Target, a DinI family protein from Salmonella enterica I: MSMIKLDIEFSSMGETTESQAKIFAVEIQQRIQSEYPDSLVRVDIVFSGFGGLSVIADSCDEHDEITERVNDIQRDVWDDGAWRNAA

Starting antibody Fv: VH: EVHLVESGGGLVQPGRSLRLSCAASGFKFRNSAMHWVRQAPGKGLEWVSDIRGRSGKTGYADSVKGRFTVSRDNAKNSLYLQMNSLRGEDTAIYYCAKEDSNYDLLFYKPMDVWGQGTTVTVSS VL: DIQMTQSPILLSASVGDRVTITCRASQSVDKFLNWYQQRTNGSPRLLIYAASNLQSGVPSRFSGSGSGTDFTLTINSLQPDDEADYYCQQTDQPHSYTFGAGTRLEIK

Backbone model:
């Protein structure tokens, strides 16, 4: 059972609107939850200047795998771009 | 230290094929998207192709689409470019480049490390 | 593909000068614009990412600005080692990461 908390810093998203950013976060959460159905997943847009990814897992290897996969999911959704038009 | 070494360049006739390799070390290869960028003699940089680290999704410049295939072997830390139906305009130095995988840079995709290049000459 | 237009094509300046190089995109690329330096017989080197952020190890005399379609690379107090070709690159369009044609900077 893992916990995945992703805070996406709004200022790192270029000229993305706040409503587009929220949709981006929803898509990210849905994809993470689909791949890790038993995990507690929270994805938020933050304005603090300090985004980050926190993963609690049963081993260092599992922690690293989840971290790498979550970063890939963010890149894939960013590049897909469907979230930009759904707001 | 991050290190990229291209190989496989040479002189080939038009219409023939060539396969380039890029050996990577000093970073988690599977986490980084990789790029091929070329530079014709006396000309500027032209982006050729990319491949995502774990997903393996690929992209190509229009000038090479259908003729070139990028691939990677994450177990061997190696990037490849299969170049088919070569033309004179494909003559260039070919660089491999690593996209920075830092969390803070996920969307900006800067190419932070480059190899020294391998030269491909397509001539009769 | 997004076209990237750099100007000037050739720039000649003296040590100590301030120089600017411009890059214009054919459509908005937001802040997804990187700058690279390439010295004679060298490989490209990342200078600026995200339009204005200085890469680690790059001297503070380099700076970048702009967003959308218009971008500027500025070199304050030009040094002999700055003689090079300079390229902008957009990374806004997935799988189509086009470079400008380049600007050659010569030191008198």
């Amino acid at each position: 059972m893992s916990m995945i908390k992703l805070d996406i810093e709004f200022s790192s998203m270029g000229e993305t609107t706040e409503s587009q950013a929220k949709i981006f976060a929803v898509e990210i959460q849905q994809r993470i939850q689909s791949e890790y159905p038993d995990s507690l997943v929270r994805v938020d847009i933050v304005f603090s200047g300090f985004g980050g990814l926190s993963v609690i897992a049963d081993s260092c290897d599992e922690h690293d795998e989840i971290t790498e996969r979550v970063n890939d999911i963010q890149r894939d959704v960013w590049d897909d771009g469907a979230w930009r038009n759904a707001a | 230290e991050v290190h990229l070494v291209e190989s496989g360049g040479g002189l080939v006739q038009p219409g023939r094929s060539l396969r380039l390799s890029c050996a990577a070390s000093g970073f988690k290869f599977r986490n980084s998207a990789m790029h091929w960028v070329r530079q014709a003699p006396g000309k500027g940089l032209e982006w050729v192709s990319d491949i995502r680290g774990r997903s393996g999704k690929t992209g190509y410049a229009d000038s090479v689409k259908g003729r070139f295939t990028v691939s990677r072997d994450n177990a061997k830390n190696s990037l490849y470019l299969q170049m088919n139906s070569l033309r004179g305009e494909d003559t260039a130095i070919y660089y491999c480049a690593k996209e920075d995988s830092n969390y803070d840079l996920l969307f900006y995709k800067p190419m932070d490390v480059w190899g020294q290049g391998t030269t491909v000459t397509v001539s009769s | 593909d997004i076209q990237m237009t750099q100007s000037p094509i050739l720039l000649s300046a003296s040590v100590g000068d301030r120089v600017t190089i411009t890059c214009r995109a054919s459509q908005s690329v937001d802040k997804f614009l990187n700058w690279y330096q390439q010295r004679t017989n060298g490989s490209p080197r990342l200078l600026i990412y995200a339009a204005s952020n200085l890469q680690s190890g790059v001297p503070s005399r380099f700076s970048g600005s702009g967003s959308g379609t218009d971008f500027t690379l500025t070199i304050n107090s030009l040094q002999p080692d700055d003689e090079a070709d300079y390229y902008c690159q957009q990374t806004d369009q997935p799988h189509s990461y086009t470079f400008g044609a380049g600007t050659r900077l010569e030191i008198k």

The site is largely helical, with acidic target residues E65, E68, D72 and D79, basic R75, aromatic F24 and W78, and a loop carrying G14 and E15. Antibody residues are marked VH or VL and numbered sequentially along each chain; all others belong to the target. Every structure and outcome here is a computed prediction, plausible but untested by experiment. Each round alters the template, the best design so far.

Problem: VH F107, in CDR-H3, rests against target F24, Q74 and W78. What does VH F107V do?

Solution: Computed binding goes down sharply, and the starting design remains the template. The variant cannot be placed reliably on the target, so its contacts are unknown. Valine is probably too short to fill the ring's place against the aromatic patch.

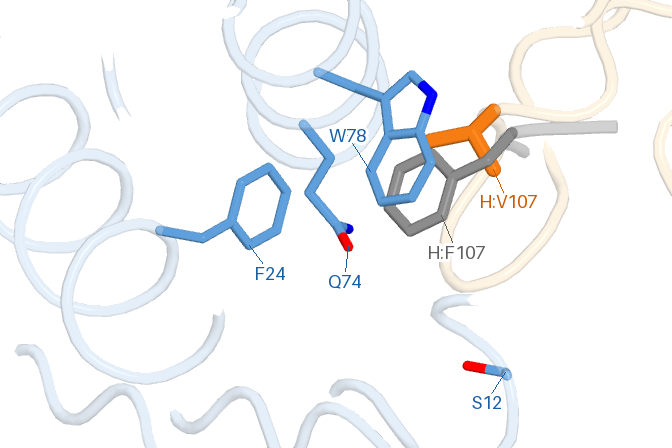
VH F107V is shown with the old side chain gray, the new one orange, and target F24, Q74 and W78 blue. In every panel, a dashed line is a polar contact in that particular model; only those that persist from model to model count as bonds in the text.

Problem: VL D30, in CDR-L1, lies against target G14 and E15, hydrogen bonding to the backbone of E15 while close to its negative charge. How does VL D30S fare?

Solution: Predicted binding is improved, and this becomes the template. Serine only grazes the loop, but VL S28 gains a hydrogen bond to E15 and VL F32 meets G14, while a few VH contacts lapse. Relief of repulsion between acids is the likely benefit.

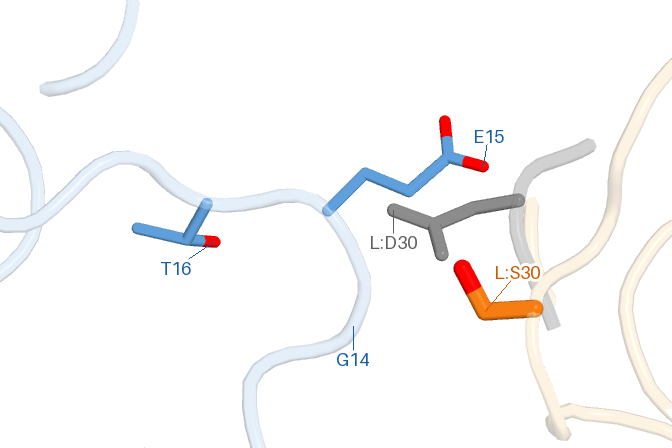
VL D30S appears beside target G14, E15 and T16.

Problem: The backbone of VH S101, in CDR-H3, hydrogen bonds to target R75. What follows from VH S101P?

Solution: Predicted binding is essentially unchanged, so the template stays. Proline loses the bond and just brushes N71 and R75. New contacts elsewhere, such as VH R54 against E68, may compensate.

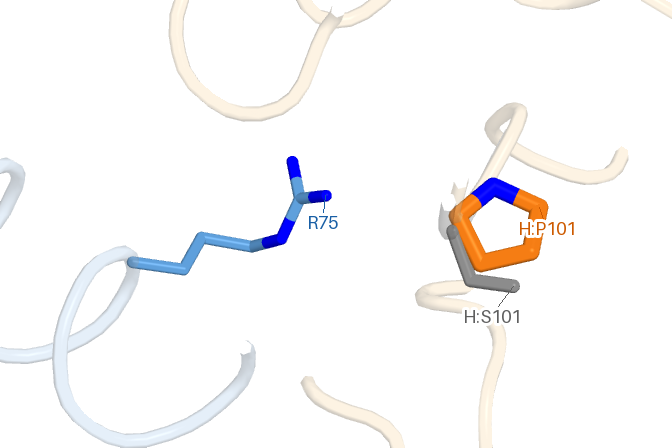
VH S101P is drawn with target R75.

Problem: VH Y108, in CDR-H3, makes only glancing contact with target S12. What happens with VH Y108R?

Solution: It underperforms badly in silico and is dropped. No dependable bound arrangement emerges. So faint a contact cannot explain the loss; tyrosine may instead support the shape of CDR-H3.

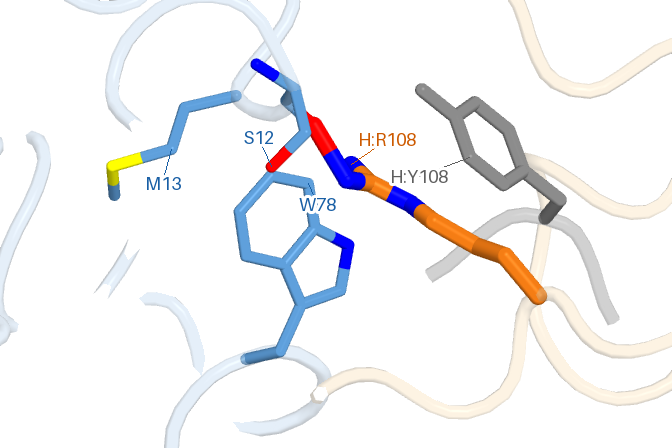
VH Y108R appears with target S12, M13 and W78.

Problem: VL H95, in CDR-L3, has no lasting contact with the target. What comes of VL H95Y?

Solution: Computed binding goes up, and the replacement is kept. Tyrosine only skims D79. VH R52 gains a salt bridge to D76 and settles against the like-charged R75, while other contacts, including the bridge from VH R30 to E65, disappear. The benefit may come indirectly from this rearrangement.

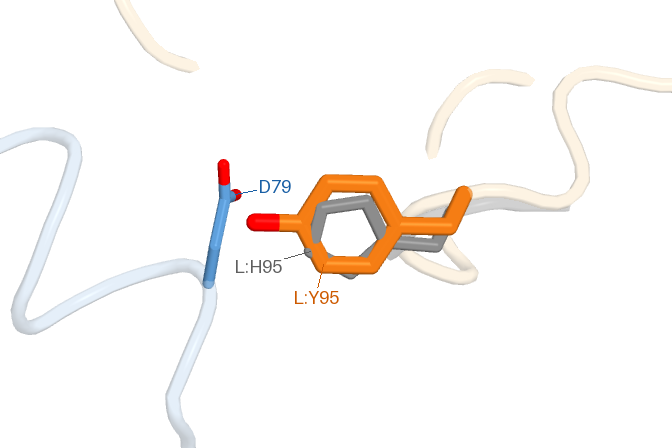
VL H95Y is shown near target D79.

Problem: VL D92, also in CDR-L3, likewise lacks a steady target partner. How does VL D92A compare?

Solution: Predicted binding is greatly reduced, so aspartate stays. Alanine finds no partner either, and VH K28 and VH R30 lose their salt bridges to E68. The aspartate perhaps helps organize the antibody's own loops, though the contacts do not establish this.

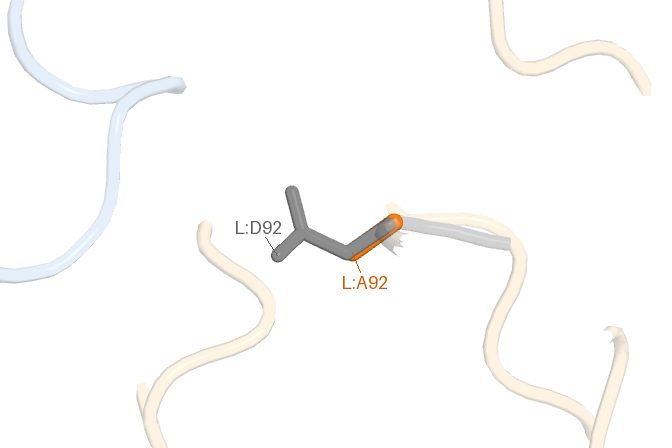
VL D92A is shown with the old binder superimposed on the new pose.

Problem: VH K109, in CDR-H3, forms a salt bridge with target D79 and lies against R75 despite their shared charge. What does VH K109W bring?

Solution: It is predicted to destabilize the complex severely, and the template stands. Tryptophan contacts R75 and W78, but the bridge is gone, and VH Y103 loses hold of L6 and D7. Aromatic bulk apparently cannot substitute for the charge pair.

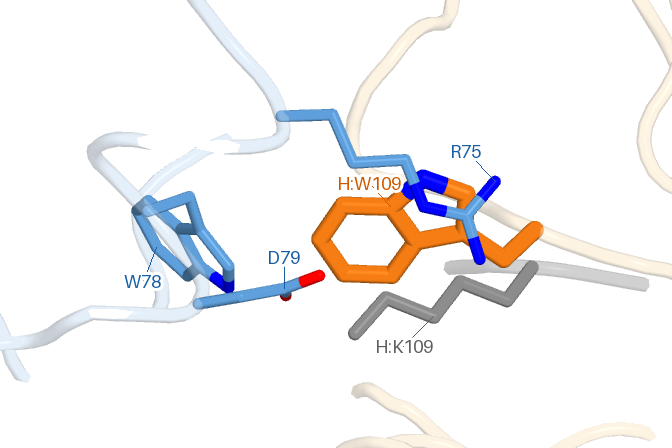
VH K109W appears among target R75, W78 and D79.

Problem: VH Y103, in CDR-H3, leans on target L6 and G52 and hydrogen bonds to the backbone of D7. What is the effect of VH Y103P?

Solution: The variant outperforms the template in silico and takes its place. Proline gives up those contacts and merely brushes N71, so the contacts do not explain the gain. Its ring restricts the backbone, which might hold the loop in a suitable shape.

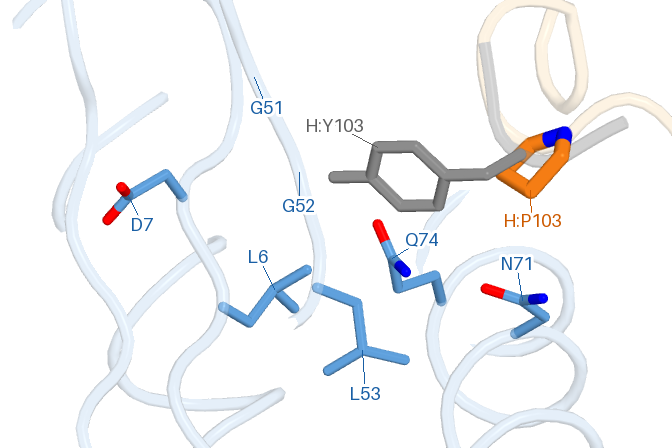
VH Y103P is drawn with target L6, D7, G52 and N71.

Problem: VL F32, in CDR-L1, sits against target G14 and W78. How does VL F32W perform?

Solution: Computed binding goes down steeply, and phenylalanine is retained. Tryptophan keeps those partners and adds M13, but VL S30 loses contact with G14, and VH K57 with D76. The larger ring may crowd a snug space.

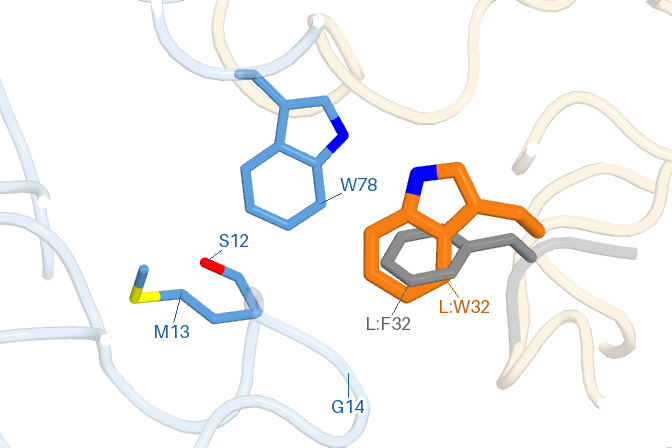
VL F32W is shown beside target M13, G14 and W78.

Problem: VH K109 still adjoins target R75 and pairs with D79. What about VH K109H?

Solution: Predicted binding is reduced by a wide margin, so lysine stays. Histidine remains against R75 and hydrogen bonds to D79, but it is mostly uncharged. As with tryptophan, losing the salt bridge is the likely cost.

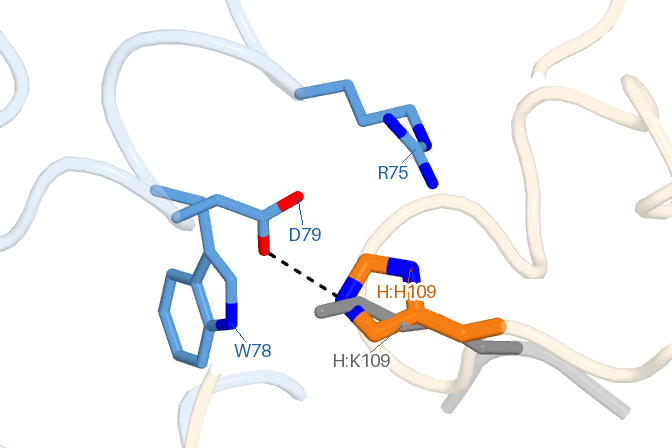
VH K109H appears with target R75, W78 and D79.

Problem: VL F32 continues to meet target G14 and W78. Where does VL F32N lead?

Solution: This variant heavily underperforms in silico and is set aside. Asparagine scarcely reaches W78, and although some contacts form elsewhere, VH K28 and VH N31 lose their bonds to E68. Together with the tryptophan result, this suggests a need for a nonpolar ring of phenylalanine's size.

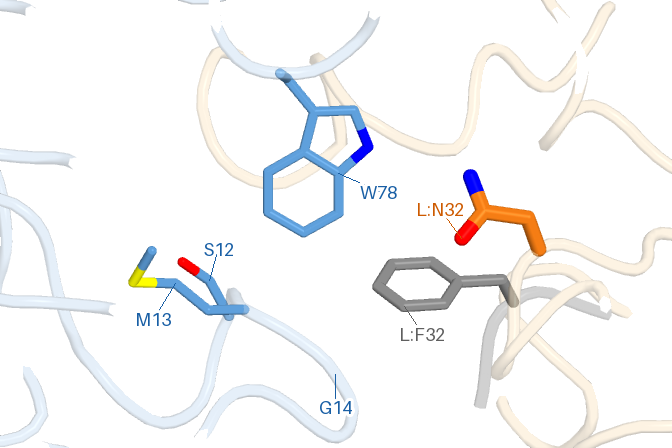
VL F32N is drawn near target M13, G14 and W78.

Problem: VH Y108 now lightly touches target S11 and S12. What results from VH Y108H?

Solution: Computed binding goes far down, leaving the template as it is. Histidine has no steady target contact, and the antibody shifts, moving VH K28 and VH N31 from E68 to D64. Both replacements here fit a structural role for tyrosine.

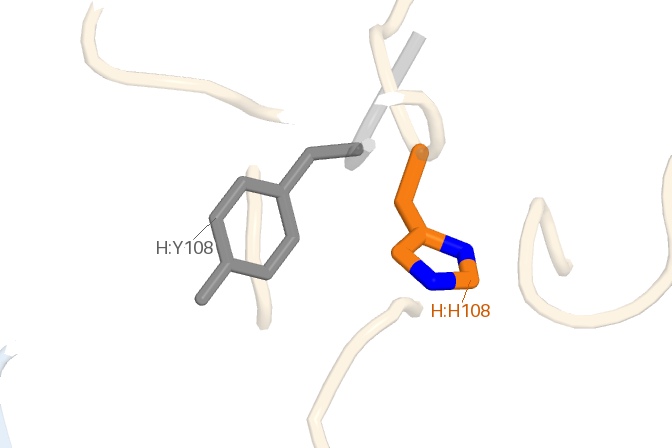
VH Y108H is shown with the old binder overlaid on the new pose.

Problem: VL S28, in CDR-L1, hydrogen bonds to target E15. What does VL S28F change?

Solution: Predicted binding is reduced, and serine remains. Phenylalanine rests on E15 without the hydrogen bond, and a bulky nonpolar ring is probably a poor neighbour for that carboxylate.

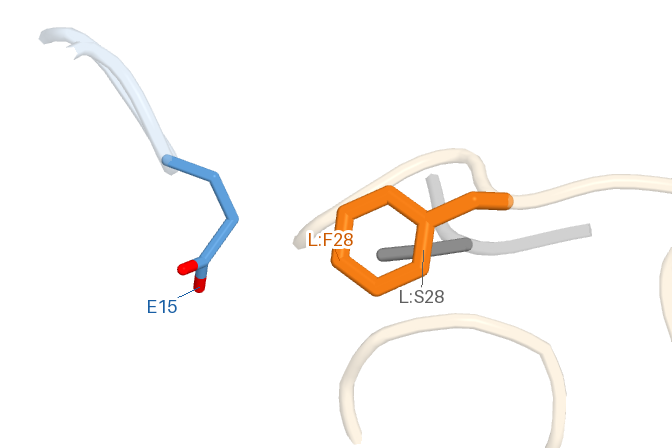
VL S28F appears next to target E15.

Problem: With VL S28 still bonded to target E15, how does VL S28K fare?

Solution: Computed binding holds about level, and the replacement is not adopted. Lysine hardly touches E15, so the hydrogen bond seems dispensable. Loose attraction between opposite charges may compensate in a way phenylalanine cannot.

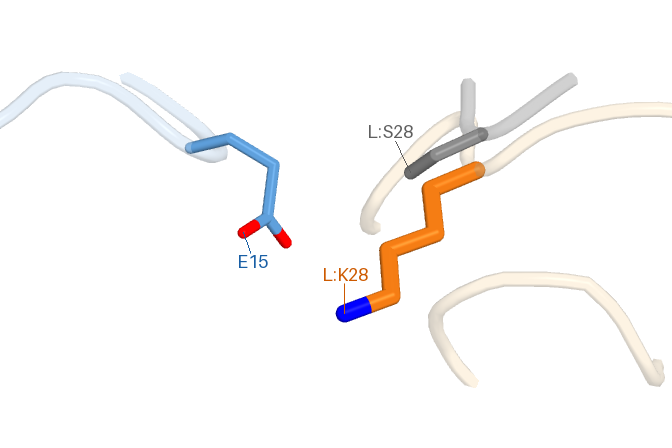
VL S28K is drawn with target E15.

Problem: VH A33, in CDR-H1, makes faint contact with target R75. What follows from VH A33S?

Solution: It is predicted to stabilize the complex and joins the template. Serine touches R75 just as faintly, while VH K57 gains a salt bridge to D80. Any benefit from the hydroxyl is therefore probably indirect.

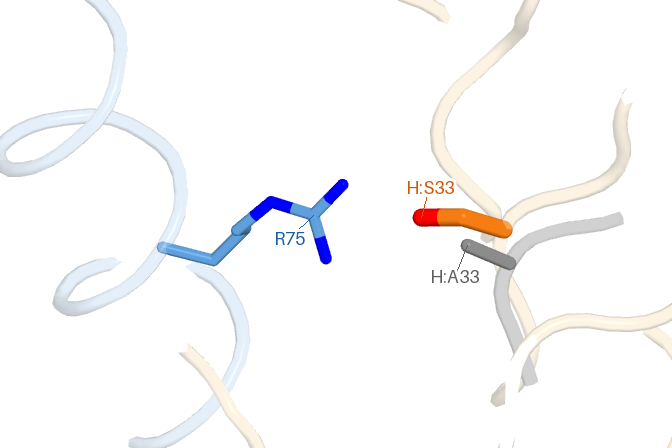
VH A33S is shown beside target R75.

The best design overall carries VH A33S, VH Y103P, VL D30S and VL H95Y. Its predicted binding is greatly improved over the start, and its interface is modelled with confidence.

Final design: VH: EVHLVESGGGLVQPGRSLRLSCAASGFKFRNSSMHWVRQAPGKGLEWVSDIRGRSGKTGYADSVKGRFTVSRDNAKNSLYLQMNSLRGEDTAIYYCAKEDSNPDLLFYKPMDVWGQGTTVTVSS VL: DIQMTQSPILLSASVGDRVTITCRASQSVSKFLNWYQQRTNGSPRLLIYAASNLQSGVPSRFSGSGSGTDFTLTINSLQPDDEADYYCQQTDQPYSYTFGAGTRLEIK

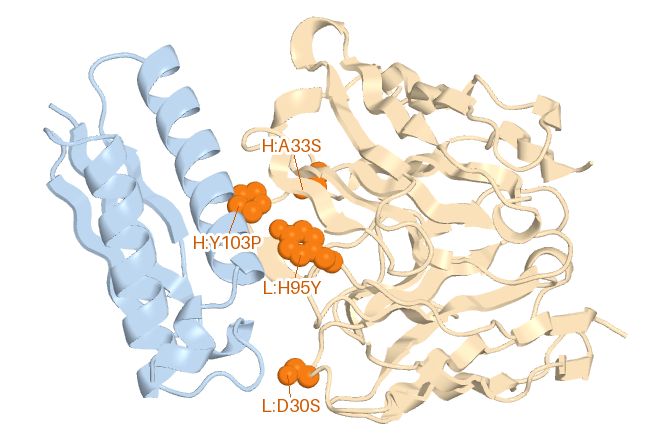
The final complex is shown with the target pale blue, the binder pale orange and the replaced side chains as orange spheres.

The predictions favor basic side chains facing the target's acidic helical surface: VH K28, VH R30 and VH R54 around E68, VH R52 and VH K57 around D76, and VH K109 paired with D79. VH E99 supplies the opposite charge for R75. Target W78 is best served, among the residues tried, by phenylalanine at both VH 107 and VL 32. Near E15, serine suits VL 30, and either serine or lysine suits VL 28. Proline at VH 103, serine at VH 33 and tyrosine at VL 95 are favored despite little direct contact.

The predictions argue against an acid or a bulky nonpolar ring beside E15, resizing either phenylalanine, and giving up the charge at VH 109. They also favor keeping VH Y108 and VL D92, which appear to matter far more than their target contacts suggest.